User: The target is an HTH arsR-type domain-containing protein from Hyphomicrobiales.

Target sequence: MTSQPSSGETSSGPPSPGQDFTGRDITVLAGQARKASDVLKALSHETRLLILWLLSENEKSVSELEELLALPQAAVSQQLARLRLDHLVSTRREGRIIHYSITNPEVSAVVTSLYDLLCGTADQES

Starting minibinder: SSHLTKEEIKEVKKEARETIKKLEKLGFDIKGFIAEFLYHYEGGISEDEAVEGLAEIFDVTDPEEKEEIRELFRLLRLLKENQ

Folding the sequences together gives this model.
Amino acid sequence: MTSQPSSGETSSGPPSPGQDFTGRDITVLAGQARKASDVLKALSHETRLLILWLLSENEKSVSELEELLALPQAAVSQQLARLRLDHLVSTRREGRIIHYSITNPEVSAVVTSLYDLLCGTADQES
Amino acid sequence: SSHLTKEEIKEVKKEARETIKKLEKLGFDIKGFIAEFLYHYEGGISEDEAVEGLAEIFDVTDPEEKEEIRELFRLLRLLKENQ
Repeated sequence: MTSQPSSGETSSGPPSPGQDFTGRDITVLAGQARKASDVLKALSHETRLLILWLLSENEKSVSELEELLALPQAAVSQQLARLRLDHLVSTRREGRIIHYSITNPEVSAVVTSLYDLLCGTADQES
Repeated sequence: SSHLTKEEIKEVKKEARETIKKLEKLGFDIKGFIAEFLYHYEGGISEDEAVEGLAEIFDVTDPEEKEEIRELFRLLRLLKENQ
């Protein structure tokens, strides 16, 4: 099985950055779109997004997240459970304290890029 | 059954608070425990698997501490199912 019946897909002309998905293998692209959609669905909640932004700096415990967000423990714990089920955060033990972190660098990059775009660091680099 | 009386719920809450106090005295991160309980409960993981996972997360090797974890998991599940 060739993973690249790609001569047809590569004939769509030179892609522009971020604008041309049409020259690619649609089956592979659909799989990637599903994965991206799942991540975006997880991010579509204000509290979950805030948690992920805080975790993009470093790992944190529930108590640290509670203090930083000024939210009740139940609200933080419920959203952390959601992020765990979606495989977006992982745990590490320090003694008997649980620290949460973002599971993989791709999610961290998306979260950081979204923060940079919305919170004004984009002009700083140009 | 899937329901408890108000008196039974009150007793389960009392038992959960007592178990929480024991685990806090042993240094457990109760807020982290509750978050991981919710993860296991909503993920549909069996009680035995969840207790093993929680014991691993909290580095629990003492069988009595593991039974306190199991008891708290059971009590939290009862409360969750009777909300």

Model: Every structure and binding effect discussed here is computed, not measured.

User: Does K31D/G32I/F58Y improve complementarity with the target?

Model: No, predicted binding worsens sharply, and the binder finds no reliable pose. Its Lys31 originally forms a salt bridge with target Glu66, which aspartate could repel. Isoleucine adds bulk near target Val62, Ile98 and Tyr100, and tyrosine adds a hydroxyl near Arg96. No single mutation can be blamed.

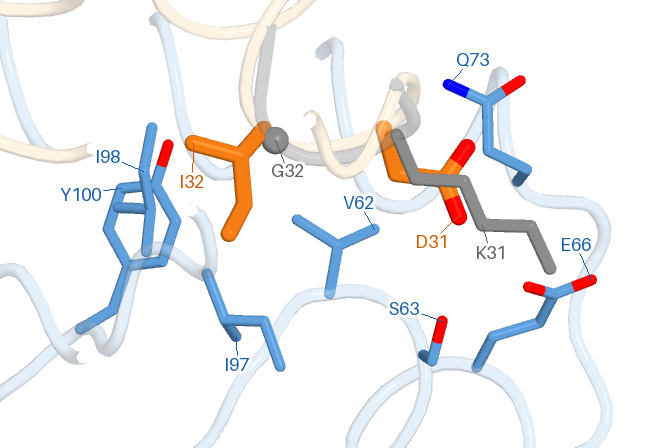
K31D/G32I overlaid on the earlier pose near target Val62, Glu66 and Ile98, with old side chains gray, new ones orange and target residues blue. The close-ups each come from a single predicted structure, whose polar contacts are dashed; some don't hold up in repeat predictions, and the text doesn't count them.

User: Rate F58D as a modification to the binder.

Model: Harmful, most likely. Phe58, in the binder's third helix, rests against target Arg96 and Ile98, while aspartate only grazes Arg93. Neighboring Ile57 also loses target Ile98. Despite new contacts elsewhere, a small, charged group seems a poor substitute for the ring.

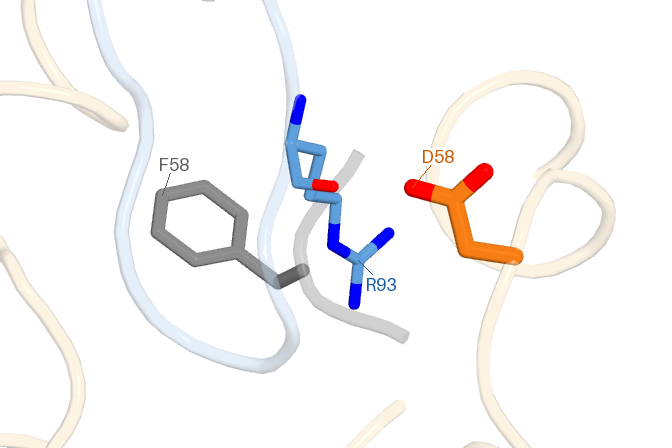
F58D near target Arg93, with the old binder overlaid on the new pose.

User: Does the E42F variant show enhanced affinity over the best design so far?

Model: No, predicted affinity is greatly diminished, with no dependable pose. Glu42, in the binder's second helix, only brushes target Arg82 and Leu85. A rigid ring may fit badly here, though such light contacts don't explain so large a loss.

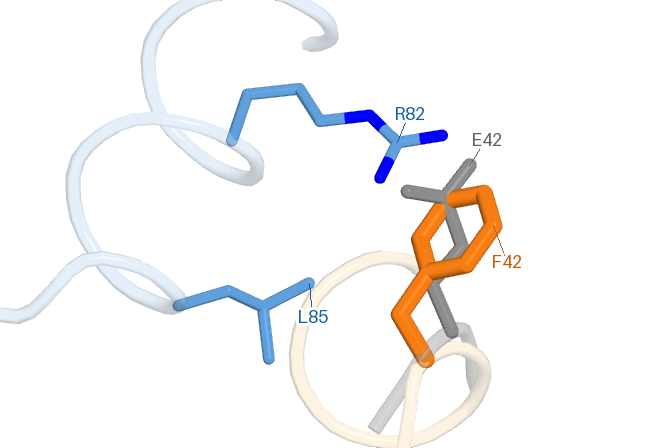
E42F beside target Arg82 and Leu85.

User: Is G43A bad news for binding?

Model: No, predicted binding rises, and Ala43 is carried forward. Like glycine, it just skims target Leu85, and binder Leu38 loses its contact with target Gln78, so contacts don't explain the gain. Alanine may steady the second helix.

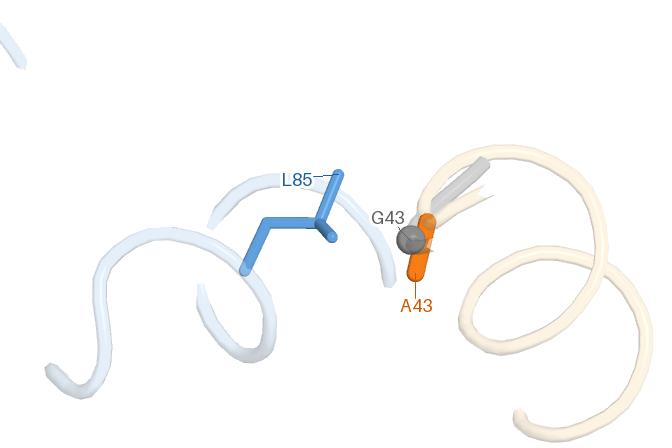
G43A beside target Leu85.

User: How does L26D/K31Y/A35F affect recognition of the target?

Model: Predicted recognition suffers badly, leaving no trustworthy pose. The binder gives up Lys31's salt bridge to target Glu66 and puts a large ring where Ala35 meets target Ser77, possibly crowding it. It also gains a charge at 26, whose backbone bonds to target Arg96. These effects can't be separated.

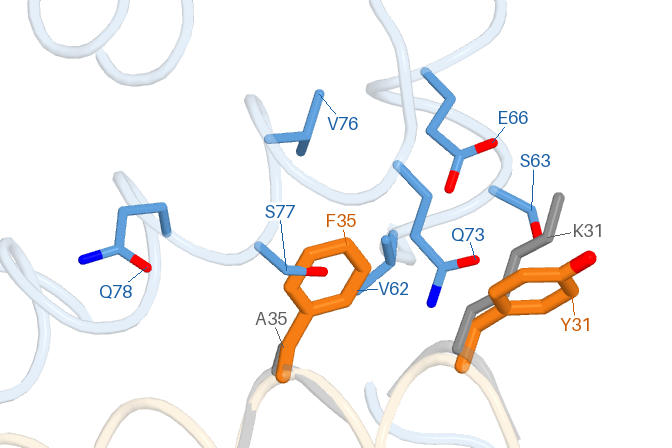
K31Y/A35F overlaid on the earlier pose near target Glu66, Gln73 and Ser77.

User: Suppose L26F alone were introduced. What would happen to binding?

Model: It is predicted to weaken greatly. Leu26, in the binder's first helix, hydrogen-bonds to target Arg96 through its backbone, whereas Phe26 keeps no consistent target contact. The leucine side chain may help hold that backbone in place.

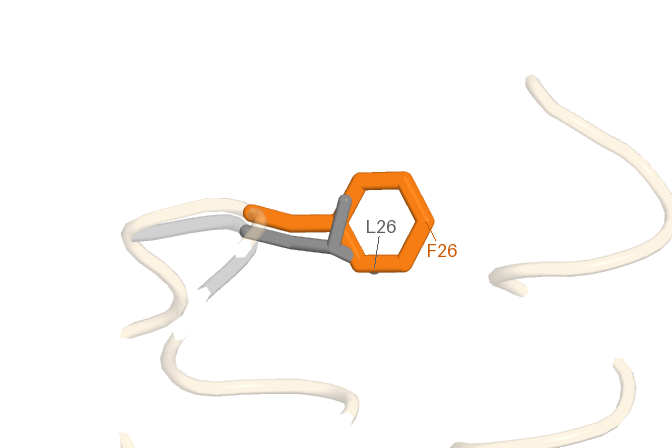
L26F, with the old binder overlaid on the new pose.

User: Does F28W/D59E improve the fit?

Model: No, modelled binding worsens. Both mutations lie in binder loops. Trp28 keeps phenylalanine's contact with target Arg96, but Glu59 loses aspartate's salt bridge to Arg93, despite having the same charge. Hydrogen bonds to target Arg96, Ile98 and Tyr100 also disappear, and new contacts elsewhere apparently don't compensate.

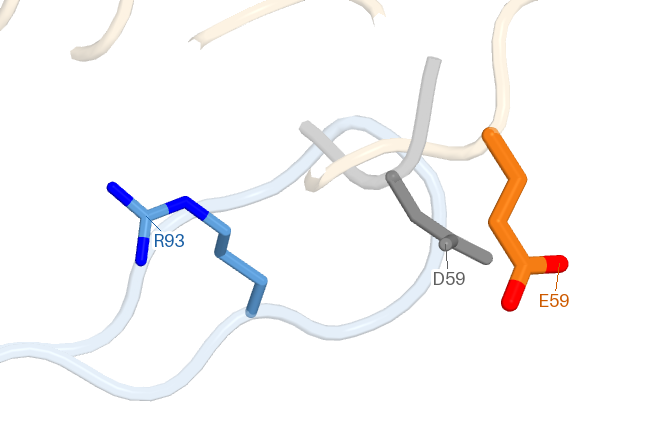
D59E near target Arg93.

User: How would you rate E36W/Y39M?

Model: Very harmful, most likely, as no convincing pose emerges. Binder Glu36 forms a salt bridge with target Arg84 and a hydrogen bond with Tyr100, and tryptophan lacks the carboxylate behind both. Methionine also removes the ring lying against target Ala81, Arg84 and Leu85. Either change could be responsible.

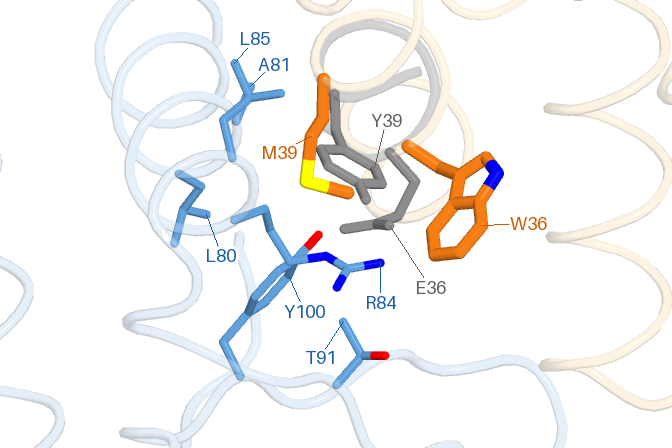
E36W/Y39M overlaid on the earlier pose near target Arg84, Leu85 and Tyr100.

User: Does F28D/A35N/A43V enhance affinity?

Model: No, computed affinity falls steeply, and the pose is uncertain. The binder loses its ring against target Arg96, gains a polar amide facing Ser77, and places valine, a poorer helix former than alanine, near Leu85. Their individual costs are unknown.

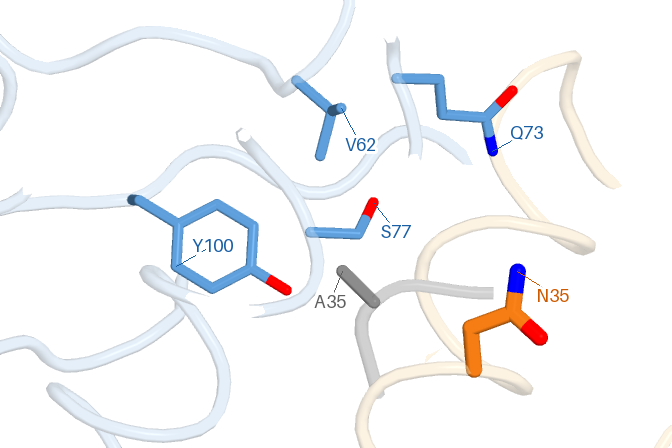
A35N overlaid on the earlier pose near target Val62, Ser77 and Tyr100.

User: Is K31H bad for binding?

Model: No, predicted binding rises, and His31 is kept. Like lysine, it touches target Val62, Glu66 and Gln73, but it trades the salt bridge for hydrogen bonds to Ser63 and Glu66. A compact ring that can donate and accept hydrogen bonds seems to suit this polar patch.

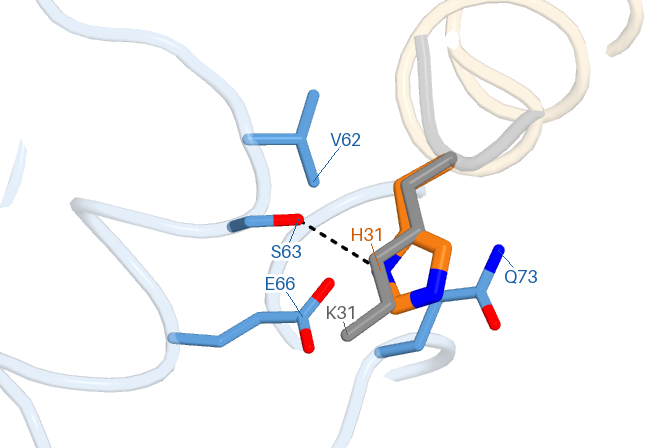
K31H among target Val62, Ser63, Glu66 and Gln73.

User: What does I34R/A35V do to recognition?

Model: Predicted recognition improves, and both are carried forward. Ile34 hardly reaches the target, whereas Arg34 lies against its Gln73 and hydrogen-bonds to it, as His31 now does too. Val35 extends alanine's contact with target Ser77 to Val62, Leu80, Ala81 and Tyr100, apparently filling a largely hydrophobic hollow. Either or both may drive the gain.

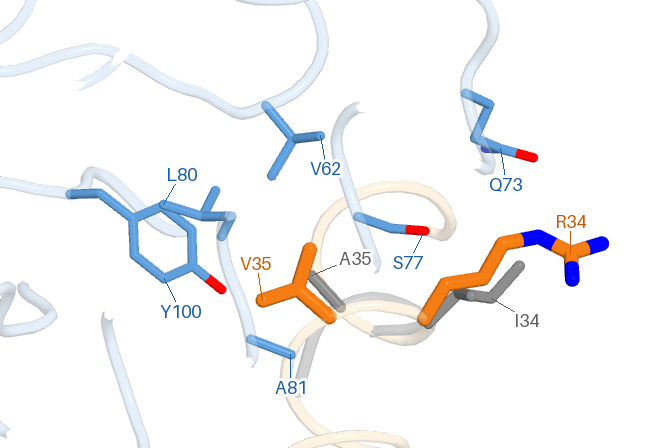
I34R/A35V near target Val62, Gln73, Leu80 and Tyr100.

User: Suppose H31F/V35A/A43N came next. What would happen?

Model: Binding would probably weaken severely, with no credible pose. Phenylalanine cannot make histidine's hydrogen bonds to target Glu66 and Gln73, alanine would leave the hollow less filled, and asparagine near target Leu85 favors a helix less. All three may contribute.

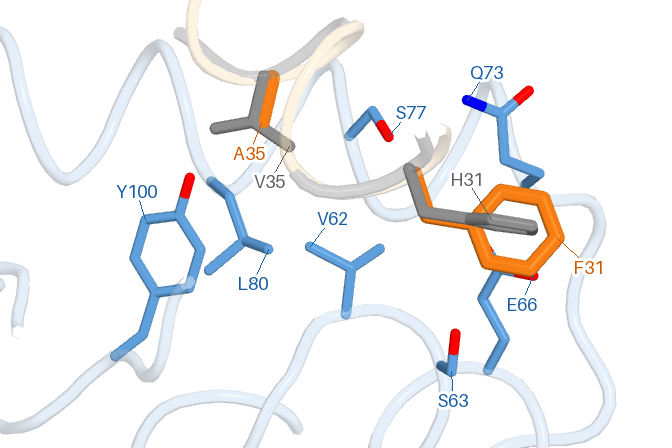
H31F/V35A near target Glu66, Gln73 and Leu80.

User: Does Y39E improve complementarity?

Model: No, predicted binding worsens greatly. Glutamate still touches target Arg84 and Leu85, as tyrosine does, so the contacts alone don't explain it. It forms no salt bridge with the arginine, and replacing a broad ring with a charge beside leucine may be costly.

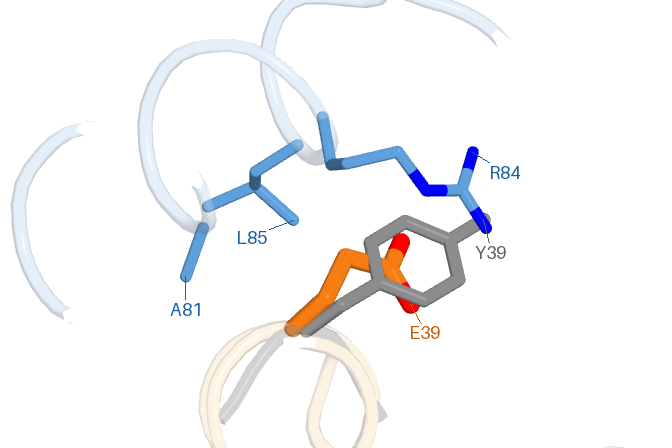
Y39E beside target Ala81, Arg84 and Leu85.

User: Rate A43S/F58E.

Model: Strongly harmful, by prediction. Ser43 stays at the fringe of target Leu85. Glu58 gains a backbone hydrogen bond to target Arg93 but gives up the ring's contacts with Arg96 and Ile98. Binder Ile57 loses target Ile98, and Asp59 loses its salt bridge. This resembles F58D, although serine may share the blame.

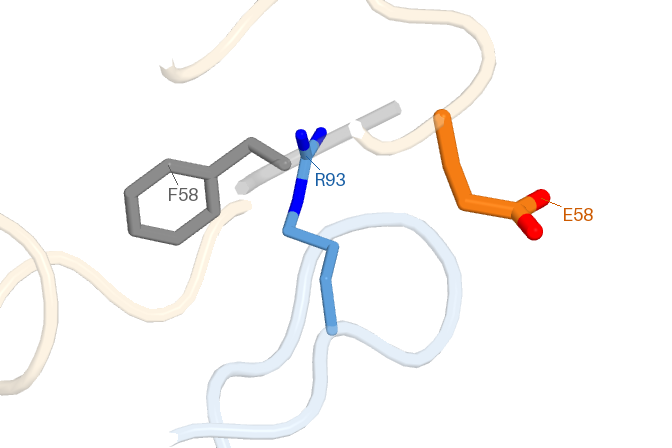
F58E near target Arg93, with the old binder overlaid on the new pose.

User: Does E42M show enhanced affinity?

Model: No, predicted affinity is comparable, so Glu42 stays. Methionine touches target Ala81 instead of Leu85, while binder His31 and Leu38 lose some contact with target Gln73 and Gln78. This position seems to tolerate a flexible chain, charged or not.

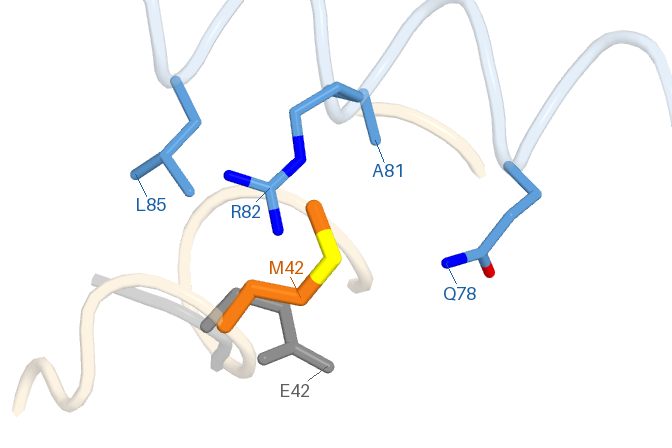
E42M near target Ala81, Arg82 and Leu85.

User: Is A43R/E65Q bad news?

Model: Yes, predicted binding suffers. Arg43 makes fuller contact with target Leu85, but in the binder's fourth helix, Gln65 reduces a salt bridge with target Arg96 to a hydrogen bond. The lost charge pairing is a plausible cause, though it isn't isolated.

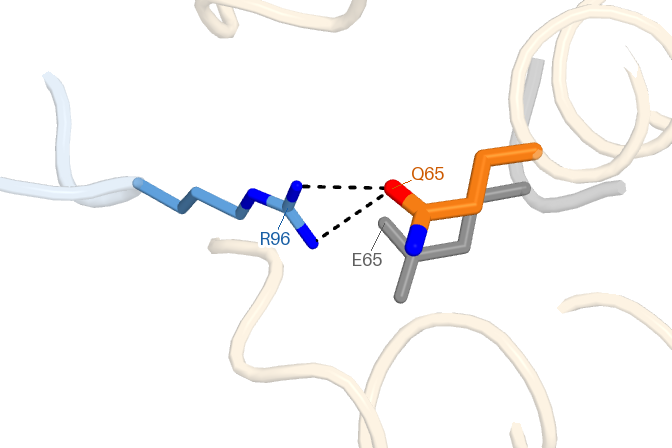
E65Q beside target Arg96.

User: How does L38K/Y39V/F58Y affect recognition?

Model: Modelled recognition suffers. Lys38 hydrogen-bonds to target Ser77, which leucine simply rests against, and still touches Gln78 and Ala81. Val39 keeps target Arg84 and Leu85 and adds Ala81, while Tyr58 retains phenylalanine's partners. The contacts reveal no clear cause, but the added charge or smaller side chain could matter.

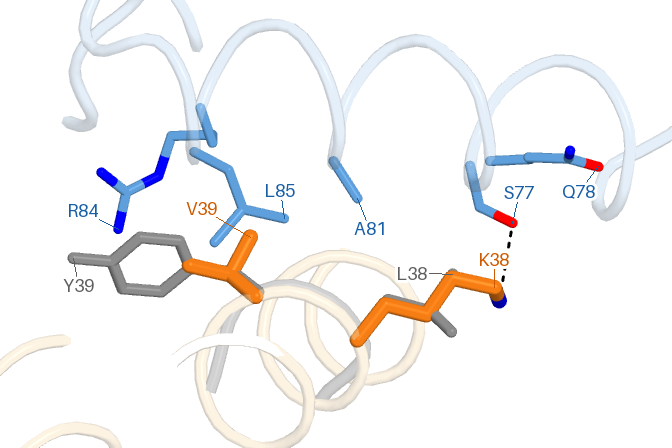
L38K/Y39V near target Ser77, Ala81, Arg84 and Leu85.

User: Suppose G32A/I57L/F58Y were introduced. What then?

Model: Binding would likely improve, and all three are kept. Ala32 settles against target Ile98, which glycine scarcely reaches. Leu57 keeps Ile98 and adds contact with Thr91 and a backbone hydrogen bond to Arg93. Tyr58 still covers target Arg96 and Ile98. Closer packing along the target's strands may outweigh His31's reduced contact with Gln73, but no mutation earns sole credit.

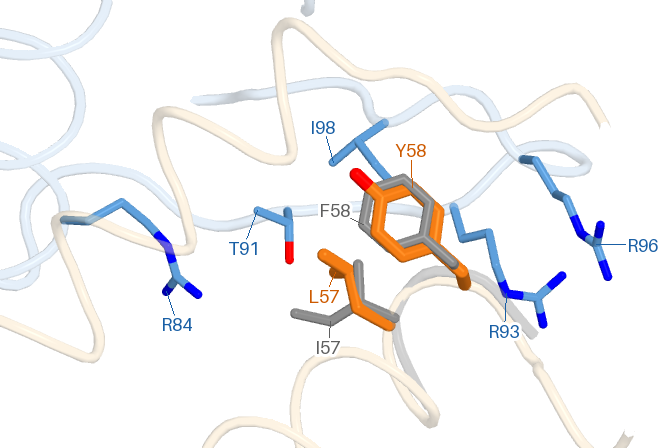
I57L/F58Y near target Thr91, Arg93, Arg96 and Ile98.

User: Does A32S/R34V/E36P improve complementarity?

Model: No, predicted binding worsens drastically, without a settled pose. Serine puts a hydroxyl beside target Ile98, and valine cannot keep arginine's hydrogen bond to Gln73. Proline removes the bonds to target Arg84 and Tyr100 and may kink the binder's second helix. Any of these could contribute.

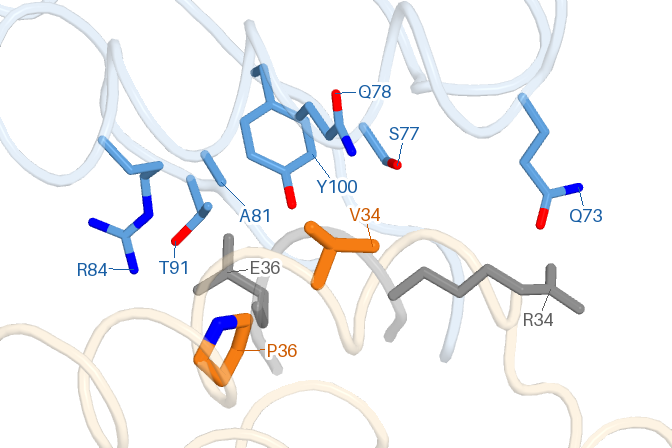
R34V/E36P overlaid on the earlier pose near target Gln73, Arg84 and Tyr100.

User: Which design is best overall?

Model: The one carrying K31H/G32A/I34R/A35V/G43A/I57L/F58Y. It is predicted to bind far better than the start, with a confidently modelled interface.

Final sequence: SSHLTKEEIKEVKKEARETIKKLEKLGFDIHAFRVEFLYHYEAGISEDEAVEGLAELYDVTDPEEKEEIRELFRLLRLLKENQ

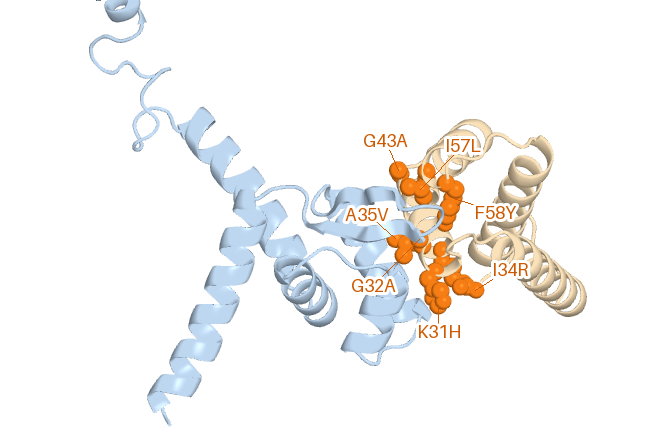
The final complex, with the target pale blue, the binder pale orange and side chains that differ from the start as orange spheres.

User: What does this target want from a binder?

Model: The predictions favor a helix with hydrogen-bonding side chains, His31 and Arg34, facing target Glu66 and Gln73, and a compact hydrophobic Val35 amid target Val62, Leu80 and Tyr100. Further along, they favor acidic Glu36 for target Arg84 and Tyr100, Leu38 against Ala81, aromatic Tyr39 against Leu85, and alanine at 43.

Along the target's strands and loop, they favor binder Ala32, Leu57 and a ring at 58 around Ile98, with acidic Asp59 and Glu65 paired to target Arg93 and Arg96. Binder Leu26, Phe28 and Asp29 also hold Arg96, largely through backbone bonds. Many of these preferences rest on combined mutations and remain tentative.

The clearest things to avoid in the binder are acids replacing the rings at 39 and 58, and phenylalanine at 26 or 42.